Variants of an antibody Fv directed at UniProt P14714

Target sequence (UniProt P14714, possibly a single domain of the protein): YLRHEVKDPEKAISFLQDLLHSSGLSEDQKRLLRTSVLCREQLAKVISDSDIEGIEEGYVELDCSEFGLQESLEAVVKQVMELSIERKVQISCDYPQEVSSMRLYGDNLRLQQILSETLLSSIRFTPALRGLCVSFKVIARIEAIGKRMKRVELEFRIIHPAPGLPEDLVREMFQPLRKGTSREGLGLHITQKLVKLMERGTLRYLRESEMSAFVILTEFPLI

Starting Fv sequence: VH: QVQLVQSGAEVKKPGASVKVSCKASGYTFDTYGIHWVRQAPGQGLEWMGWIGPYSGNTNYAQKVQGRVTMTADTSTSTAYMDLRSLRSDDTAVYYCARSNYDNGMDVWGQGTTVTVSS VL: DIVMTQTPLSLSVTPGQPASISCKSSQSLLKSQGNTYLYWYLQKPGQPPQLLIYEVSNRFSGVPDRFSGSGSGTDFTLKISRVEAEDVGIYYCMQGTEYPYTFGQGTKVEIK

Modelled complex:
Amino acid sequence: YLRHEVKDPEKAISFLQDLLHSSGLSEDQKRLLRTSVLCREQLAKVISDSDIEGIEEGYVELDCSEFGLQESLEAVVKQVMELSIERKVQISCDYPQEVSSMRLYGDNLRLQQILSETLLSSIRFTPALRGLCVSFKVIARIEAIGKRMKRVELEFRIIHPAPGLPEDLVREMFQPLRKGTSREGLGLHITQKLVKLMERGTLRYLRESEMSAFVILTEFPLI
Amino acid sequence: QVQLVQSGAEVKKPGASVKVSCKASGYTFDTYGIHWVRQAPGQGLEWMGWIGPYSGNTNYAQKVQGRVTMTADTSTSTAYMDLRSLRSDDTAVYYCARSNYDNGMDVWGQGTTVTVSS
Amino acid sequence: DIVMTQTPLSLSVTPGQPASISCKSSQSLLKSQGNTYLYWYLQKPGQPPQLLIYEVSNRFSGVPDRFSGSGSGTDFTLKISRVEAEDVGIYYCMQGTEYPYTFGQGTKVEIK
Repeated sequence: YLRHEVKDPEKAISFLQDLLHSSGLSEDQKRLLRTSVLCREQLAKVISDSDIEGIEEGYVELDCSEFGLQESLEAVVKQVMELSIERKVQISCDYPQEVSSMRLYGDNLRLQQILSETLLSSIRFTPALRGLCVSFKVIARIEAIGKRMKRVELEFRIIHPAPGLPEDLVREMFQPLRKGTSREGLGLHITQKLVKLMERGTLRYLRESEMSAFVILTEFPLI
Repeated sequence: QVQLVQSGAEVKKPGASVKVSCKASGYTFDTYGIHWVRQAPGQGLEWMGWIGPYSGNTNYAQKVQGRVTMTADTSTSTAYMDLRSLRSDDTAVYYCARSNYDNGMDVWGQGTTVTVSS
Repeated sequence: DIVMTQTPLSLSVTPGQPASISCKSSQSLLKSQGNTYLYWYLQKPGQPPQLLIYEVSNRFSGVPDRFSGSGSGTDFTLKISRVEAEDVGIYYCMQGTEYPYTFGQGTKVEIK
């Protein structure tokens, strides 16, 4: 009976997990919640895999609605928090003030999926050294097309300490799928394809001497 | 400093196999890919294949598909190229080279001469 | 396989004079991310190749600014604004767009 009333079971599970986390749980209950989060993450990847044929061919339709950007970014950080704690990697957020009031029209779930996967990968490949940080930066550029139409170009930078991702994962992200593609590489490849479905969407992975970064560009109607 | 040091020269007969090693130092071995490139005497460069040491995944040039195996041992930071069923036209200098996604092959080994003669 | 064709195959240059090497690919090297995976290598006598230029026009660390790369699509050029004695060797272009990666035939640069 709940199947037909819950259109996004992953979001419903994530919401309930957030509610439980804030409720003052015992240590045993916190361990159970952590396991539940890991199971949800595995389910999200299975759902993403089931879309692979449509994503690869570009037939997937985005499910667009109005959403608040700040709420989406906060949800993304919460979705990666368990791995951040486990690996002792802090997340530093840098958003411009206007993000708090932005309402956009687009596919909120796919945006969160893209940002969560790149953040998880960044945390996973940050060395387990004290004081290391993954930086989540947002840059917004508002464009007006006539007096009634405003759009925002968003640039997301997910920056982590060098050396960053192994090259074979970076290759798997950008190359056609083949037999033997790793689970990590498949998740990144799906993410790259989802970014390309976004309006003016581009994904780059940059390596510099002290840091590496995902750079994601996309554009949304501003409401 | 980043360095790739290859094993010494080899002389082989047709039908034999050769295994060339490439020892890496000065960087995180499994973060970068390893290419193998050969150069026949007086000839240009020929790409043979690539291995990603993190995953162990490989891609081989069609010309050597079925005769080559590329491996990596992350515990010793060493890549290997095993070429089987050698022919006289496999006589070449074999190079290993490290790749950094957008920068291409930025560090090369000194080369290993393989001579195939009866 | 993408065929890479270099011209000329040999070049004799008076010291201090410019040199230009052409590289043509049998198909476009432009990838969907907007990157063009075209590289230039120099192999000095008795040495392994060394990277000069990556992604068409970017000089690798330590490469003098007299080297420049340009081009798009299928047509690419390496220019040396003033050839020096240390620039002697064989220059190769390479594509990294799709497997197998392929090199041009090489251009031997000599000093007159």

The site combined a largely helical stretch of the target, from Pro163 to Gln175, with a strand bearing Arg204, Tyr205 and Arg207. In the starting design, all three heavy-chain CDR loops converged on the region around Glu167 and Asp168, while the light chain reached Arg171 and Phe174. Binder residues carry the prefix H: (heavy) or L: (light), target residues carry none, and numbering is sequential along each chain. All structures and effects on binding were computed predictions, not laboratory measurements.

1. The interaction made by the H:S99Q variant was predicted to be far weaker than that of the starting design, which remained the running best. H:Ser99, in CDR-H3, had hydrogen-bonded to Glu167, and with glutamine there the Fv could not be placed reliably. Glutamine can also donate hydrogen bonds, so its extra length was the likelier problem.

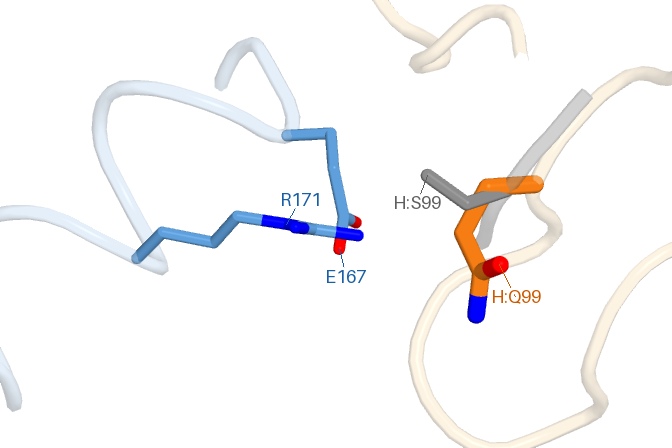
H:S99Q is shown with the old side chain in gray, the new one in orange, and target residues Glu167 and Arg171 in blue. The close-ups each come from a single predicted structure, whose polar contacts are dashed; the text follows the consensus of the predictions, so the two can differ.

2. The affinity of the H:N100E variant was estimated to be far lower than that of the running best. H:Asn100, in CDR-H3, had only grazed Glu167 and Arg207, and the glutamate candidate gave no dependable complex. An acid might have paired with Arg207, but this long side chain may have fitted poorly or brought its charge too near Glu167.

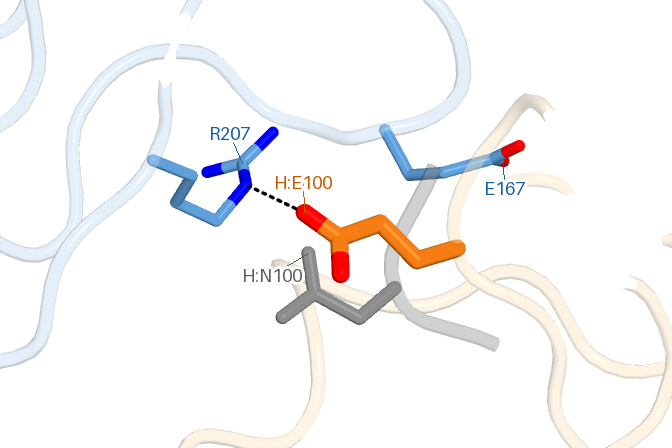
H:N100E is shown with target residues Glu167 and Arg207.

3. With L:Q33Y in place, predicted binding fell, and the mutation was dropped. L:Gln33, in CDR-L1, had rested against Phe174. Tyrosine kept that contact, reached Gln192, Lys196 and Leu203, and hydrogen-bonded to the Leu203 backbone. The heavy chain also gained some packing, but H:Tyr54 lost Leu169 and its hydrogen bond to Glu184, and H:Asn57 lost its bond to Glu172. Accommodating the ring may have cost more in CDR-H2 than it returned locally.

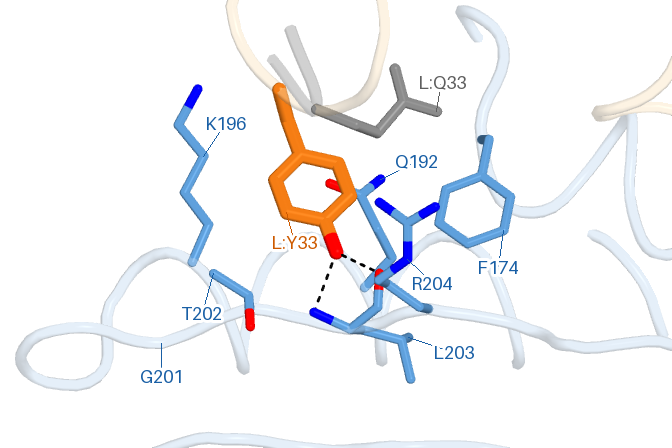
L:Q33Y is shown near target residues Phe174, Gln192, Lys196 and Leu203, with the old binder laid onto the new pose.

4. The H:N100D form was predicted to grip the target far more tightly and became the running best. Where asparagine had made only marginal contact, aspartate lay against Arg207 and formed a salt bridge with it. Packing also appeared between H:Thr28 and Pro163, H:Tyr32 and Arg207, and H:Tyr101 and Arg171, although CDR-H2 lost hydrogen bonds to Glu184 and the Gly180 backbone. Given the glutamate result, the benefit seemed to require a negative charge on a side chain as short as asparagine.

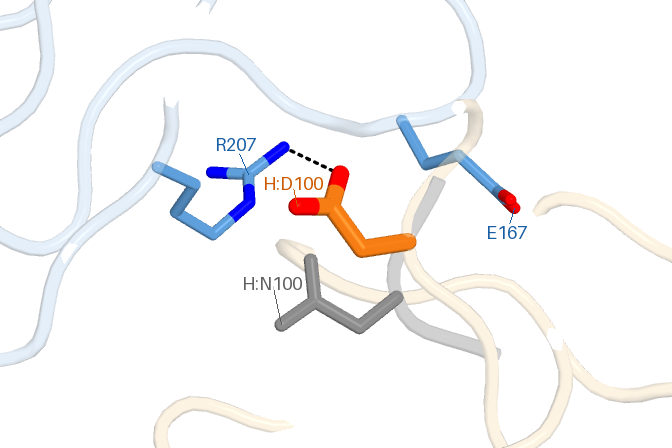
H:N100D is shown with target residues Glu167 and Arg207.

5. When H:Y54K and L:E55Y were introduced together, predicted affinity fell sharply, and neither was kept. H:Tyr54, in CDR-H2, had covered Phe125, Pro166, Asp168 and Leu169, whereas L:Glu55, in CDR-L2, had no consistent partner. No trustworthy binding geometry emerged. Lysine would suit that mostly nonpolar patch poorly, but the two mutations were not tested separately.

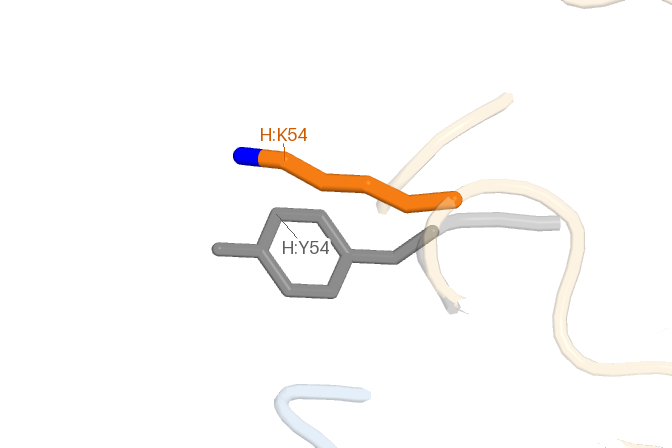
H:Y54K is shown with the old binder laid onto the new pose and no target residue close enough to be drawn.

6. The modelled interaction of the variant carrying H:T28N, H:G52N and H:Y101M lost much strength against the running best. H:Thr28 (CDR-H1) had contacted Pro163, and H:Gly52 (CDR-H2) had brushed Asp168. H:Tyr101 (CDR-H3) had nestled among Val170, Arg171, Phe174 and Gln175 while its backbone bonded to Glu167. The candidate's placement was uncertain. Loss of the broad aromatic ring or crowding at H:52 could have been responsible, but no single cause was isolated.

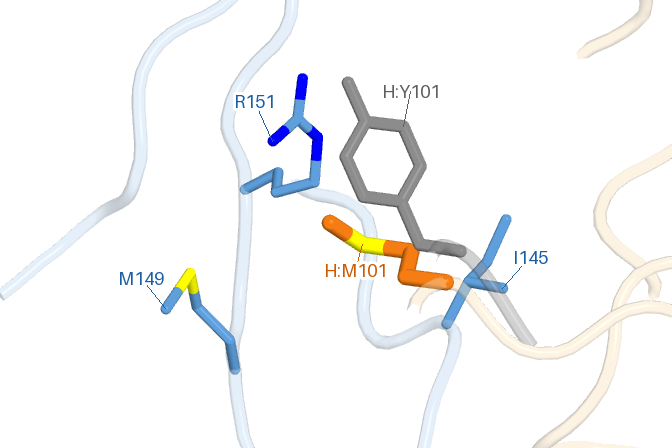
H:Y101M is shown near target residues Ile145, Met149 and Arg151, with the old binder laid onto the new pose.

7. The affinity of the variant combining H:G52S, H:D102Y and L:Y99W was estimated to be higher, and it became the running best. H:Ser52 fitted against Asp168, which glycine had scarcely reached. In CDR-H3, H:Asp102 had only skimmed Tyr205, whereas tyrosine lay along Arg204 and Tyr205 and hydrogen-bonded to the Tyr205 backbone. In CDR-L3, L:Trp99 packed against Arg171, replacing tyrosine's hydrogen bond to that residue and its contact with Gln175. Elsewhere, H:Asn57 switched its hydrogen bond from Glu172 to Asp168, H:Tyr101 bonded to Gln175, and the H:Tyr54 and H:Ser55 backbones released Asp168. Fuller coverage of the strand plausibly helped, although the gain could be assigned only to the set.

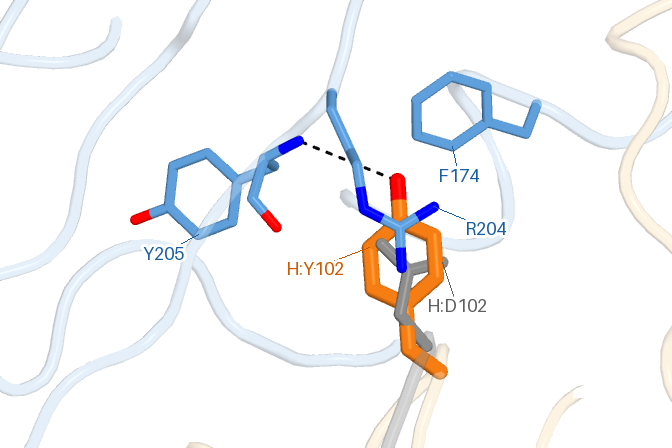
H:D102Y is shown with target residues Phe174, Arg204 and Tyr205.

8. With H:T31R and H:S52R in place, computed binding fell steeply, and both were discarded. H:Thr31, in CDR-H1, had touched Pro163 and shared a backbone-to-backbone hydrogen bond with Glu167, while H:Ser52 had adjoined Asp168. The Fv now adopted a different pose. H:Arg31 met Ile142 and formed a salt bridge with Glu143, and H:Arg52 engaged Glu98, Ser101 and Met102. These contacts probably reflected displacement from a site too cramped for one or both arginines.

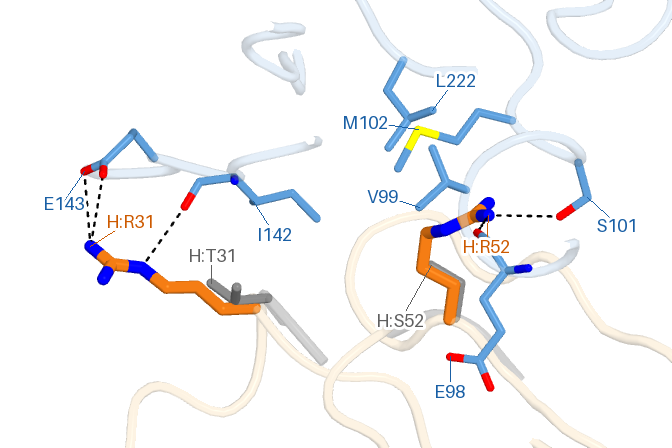
H:T31R and H:S52R are shown near target residues Glu98, Ser101, Met102, Ile142 and Glu143, with the old binder laid onto the new pose.

9. The H:S52I form was predicted to hold the target far less tightly than the running best. Serine had sat directly against Asp168, and isoleucine yielded no convincing complex. A branched, nonpolar side chain probably crowded the carboxylate without offering a hydrogen bond, consistent with the poor showing of the candidates that included asparagine or arginine here.

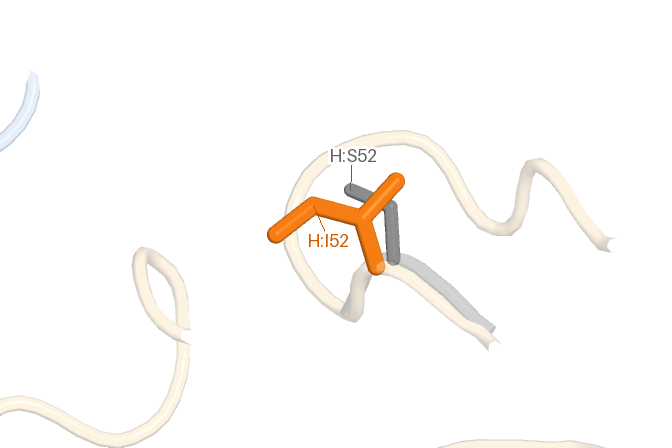
H:S52I is shown with the old binder laid onto the new pose and no target residue near enough to be drawn.

10. When H:N57H was introduced, expected affinity dropped far below that of the running best. H:Asn57, in CDR-H2, had hydrogen-bonded to Asp168, whereas histidine made only glancing contact with Asp168 and Gly180. H:Ser52 picked up a bond to Asp168, and H:Trp50 and H:Asp100 gained packing. However, H:Tyr54 left Phe125 and Leu169, and H:Ser99 lost its bond to Glu167. The bulkier ring appeared to disturb the interface well beyond its own position.

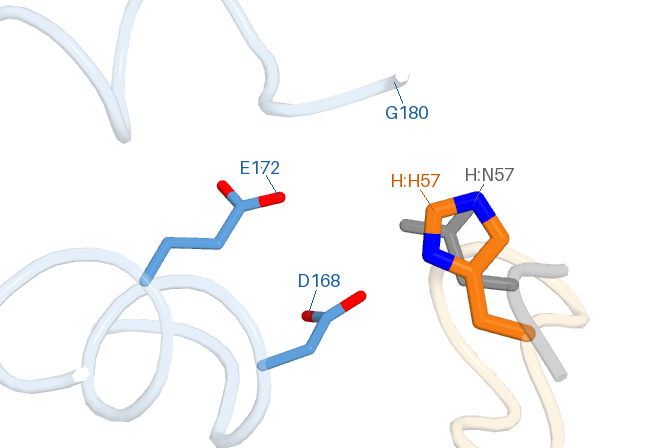
H:N57H is shown with target residues Asp168, Glu172 and Gly180.

11. The predicted interaction of the variant carrying H:D30T, L:K31H and L:Q33E gained strength, making it the running best. H:Thr30, in CDR-H1, stayed at the fringe of Pro166, as aspartate had. In CDR-L1, L:Lys31 had lacked a stable contact, but histidine leaned on Gln175 and hydrogen-bonded to it. L:Gln33 had by now been only loosely associated with Phe174, Gln192 and Lys196, and glutamate settled against Phe174. The contacts pointed to a closer CDR-L1 fit, though the individual contributions remained unresolved.

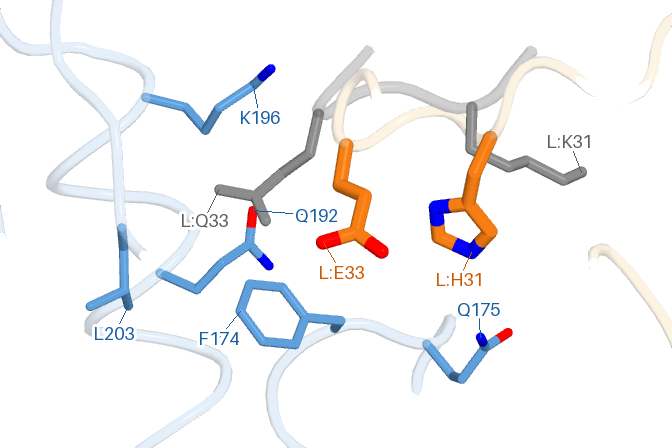
L:Q33E and L:K31H are shown with target residues Phe174, Gln175, Gln192, Lys196 and Leu203.

12. The affinity of the H:Y54M variant was estimated to be lower than that of the running best. Tyrosine had spanned Phe125, Pro166 and Leu169, while methionine retained only Pro166. Hydrophobicity alone seemed insufficient for a patch that a broad, rigid ring could cover.

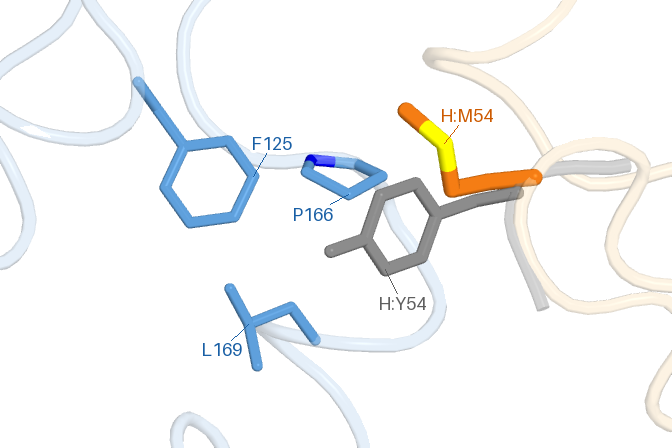
H:Y54M is shown with target residues Phe125, Pro166 and Leu169.

13. With H:T28F in place, modelled binding stayed about level, and threonine was retained. Both side chains rested on Pro163. The larger ring found no additional partner, which suggested that extra bulk was tolerated here but brought little benefit.

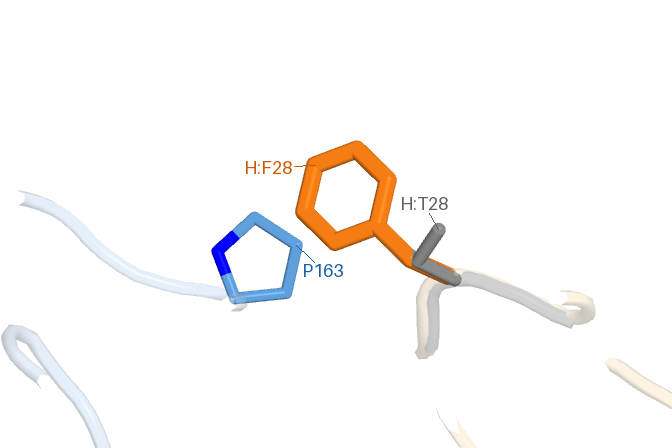
H:T28F is shown with target residue Pro163.

14. The L:N35Q form was predicted to grip the target about as tightly as the running best and was not carried forward. L:Asn35, in CDR-L1, had hardly reached Arg204, and the longer glutamine hydrogen-bonded to it. The contacts did not explain why that bond gave no advantage.

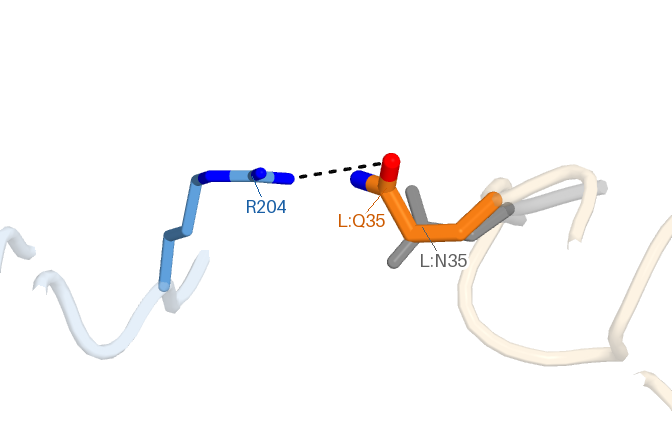
L:N35Q is shown with target residue Arg204.

The best design overall was candidate 11, which carried H:D30T, H:G52S, H:N100D, H:D102Y, L:K31H, L:Q33E and L:Y99W. Its interface was modelled with confidence, and its predicted binding was far stronger than that of the starting design.

Final Fv sequence: VH: QVQLVQSGAEVKKPGASVKVSCKASGYTFTTYGIHWVRQAPGQGLEWMGWISPYSGNTNYAQKVQGRVTMTADTSTSTAYMDLRSLRSDDTAVYYCARSDYYNGMDVWGQGTTVTVSS VL: DIVMTQTPLSLSVTPGQPASISCKSSQSLLHSEGNTYLYWYLQKPGQPPQLLIYEVSNRFSGVPDRFSGSGSGTDFTLKISRVEAEDVGIYYCMQGTEWPYTFGQGTKVEIK

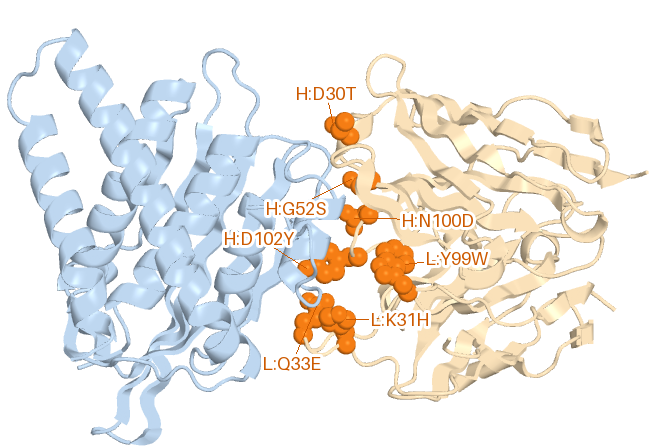
The whole final complex is shown with the target in pale blue, the binder in pale orange, and the side chains that differ from the start as orange spheres.

Overall, the predictions favored compact polar residues around the target's acidic pair, with H:Ser99 at Glu167 and H:Ser52, H:Ser55 and H:Asn57 at Asp168. The clearest single gain came from a short acid, H:Asp100, facing Arg207. Aromatic residues surrounded this center: H:Tyr54 on the Phe125, Pro166 and Leu169 patch, H:Tyr101 along the helix, H:Tyr102 on the strand, and H:Trp50 and L:Trp99 against Arg171. L:His31 at Gln175 and L:Glu33 at Phe174 were favored as part of a set, and L:Glu55 formed a salt bridge with Arg204 in the final model. The predictions disfavored longer side chains at H:99 and H:100, bulk at H:52, histidine at H:57, loss of the ring at H:54 and tyrosine at L:33, and they were indifferent to the larger residues tried at H:28 and L:35 on their own.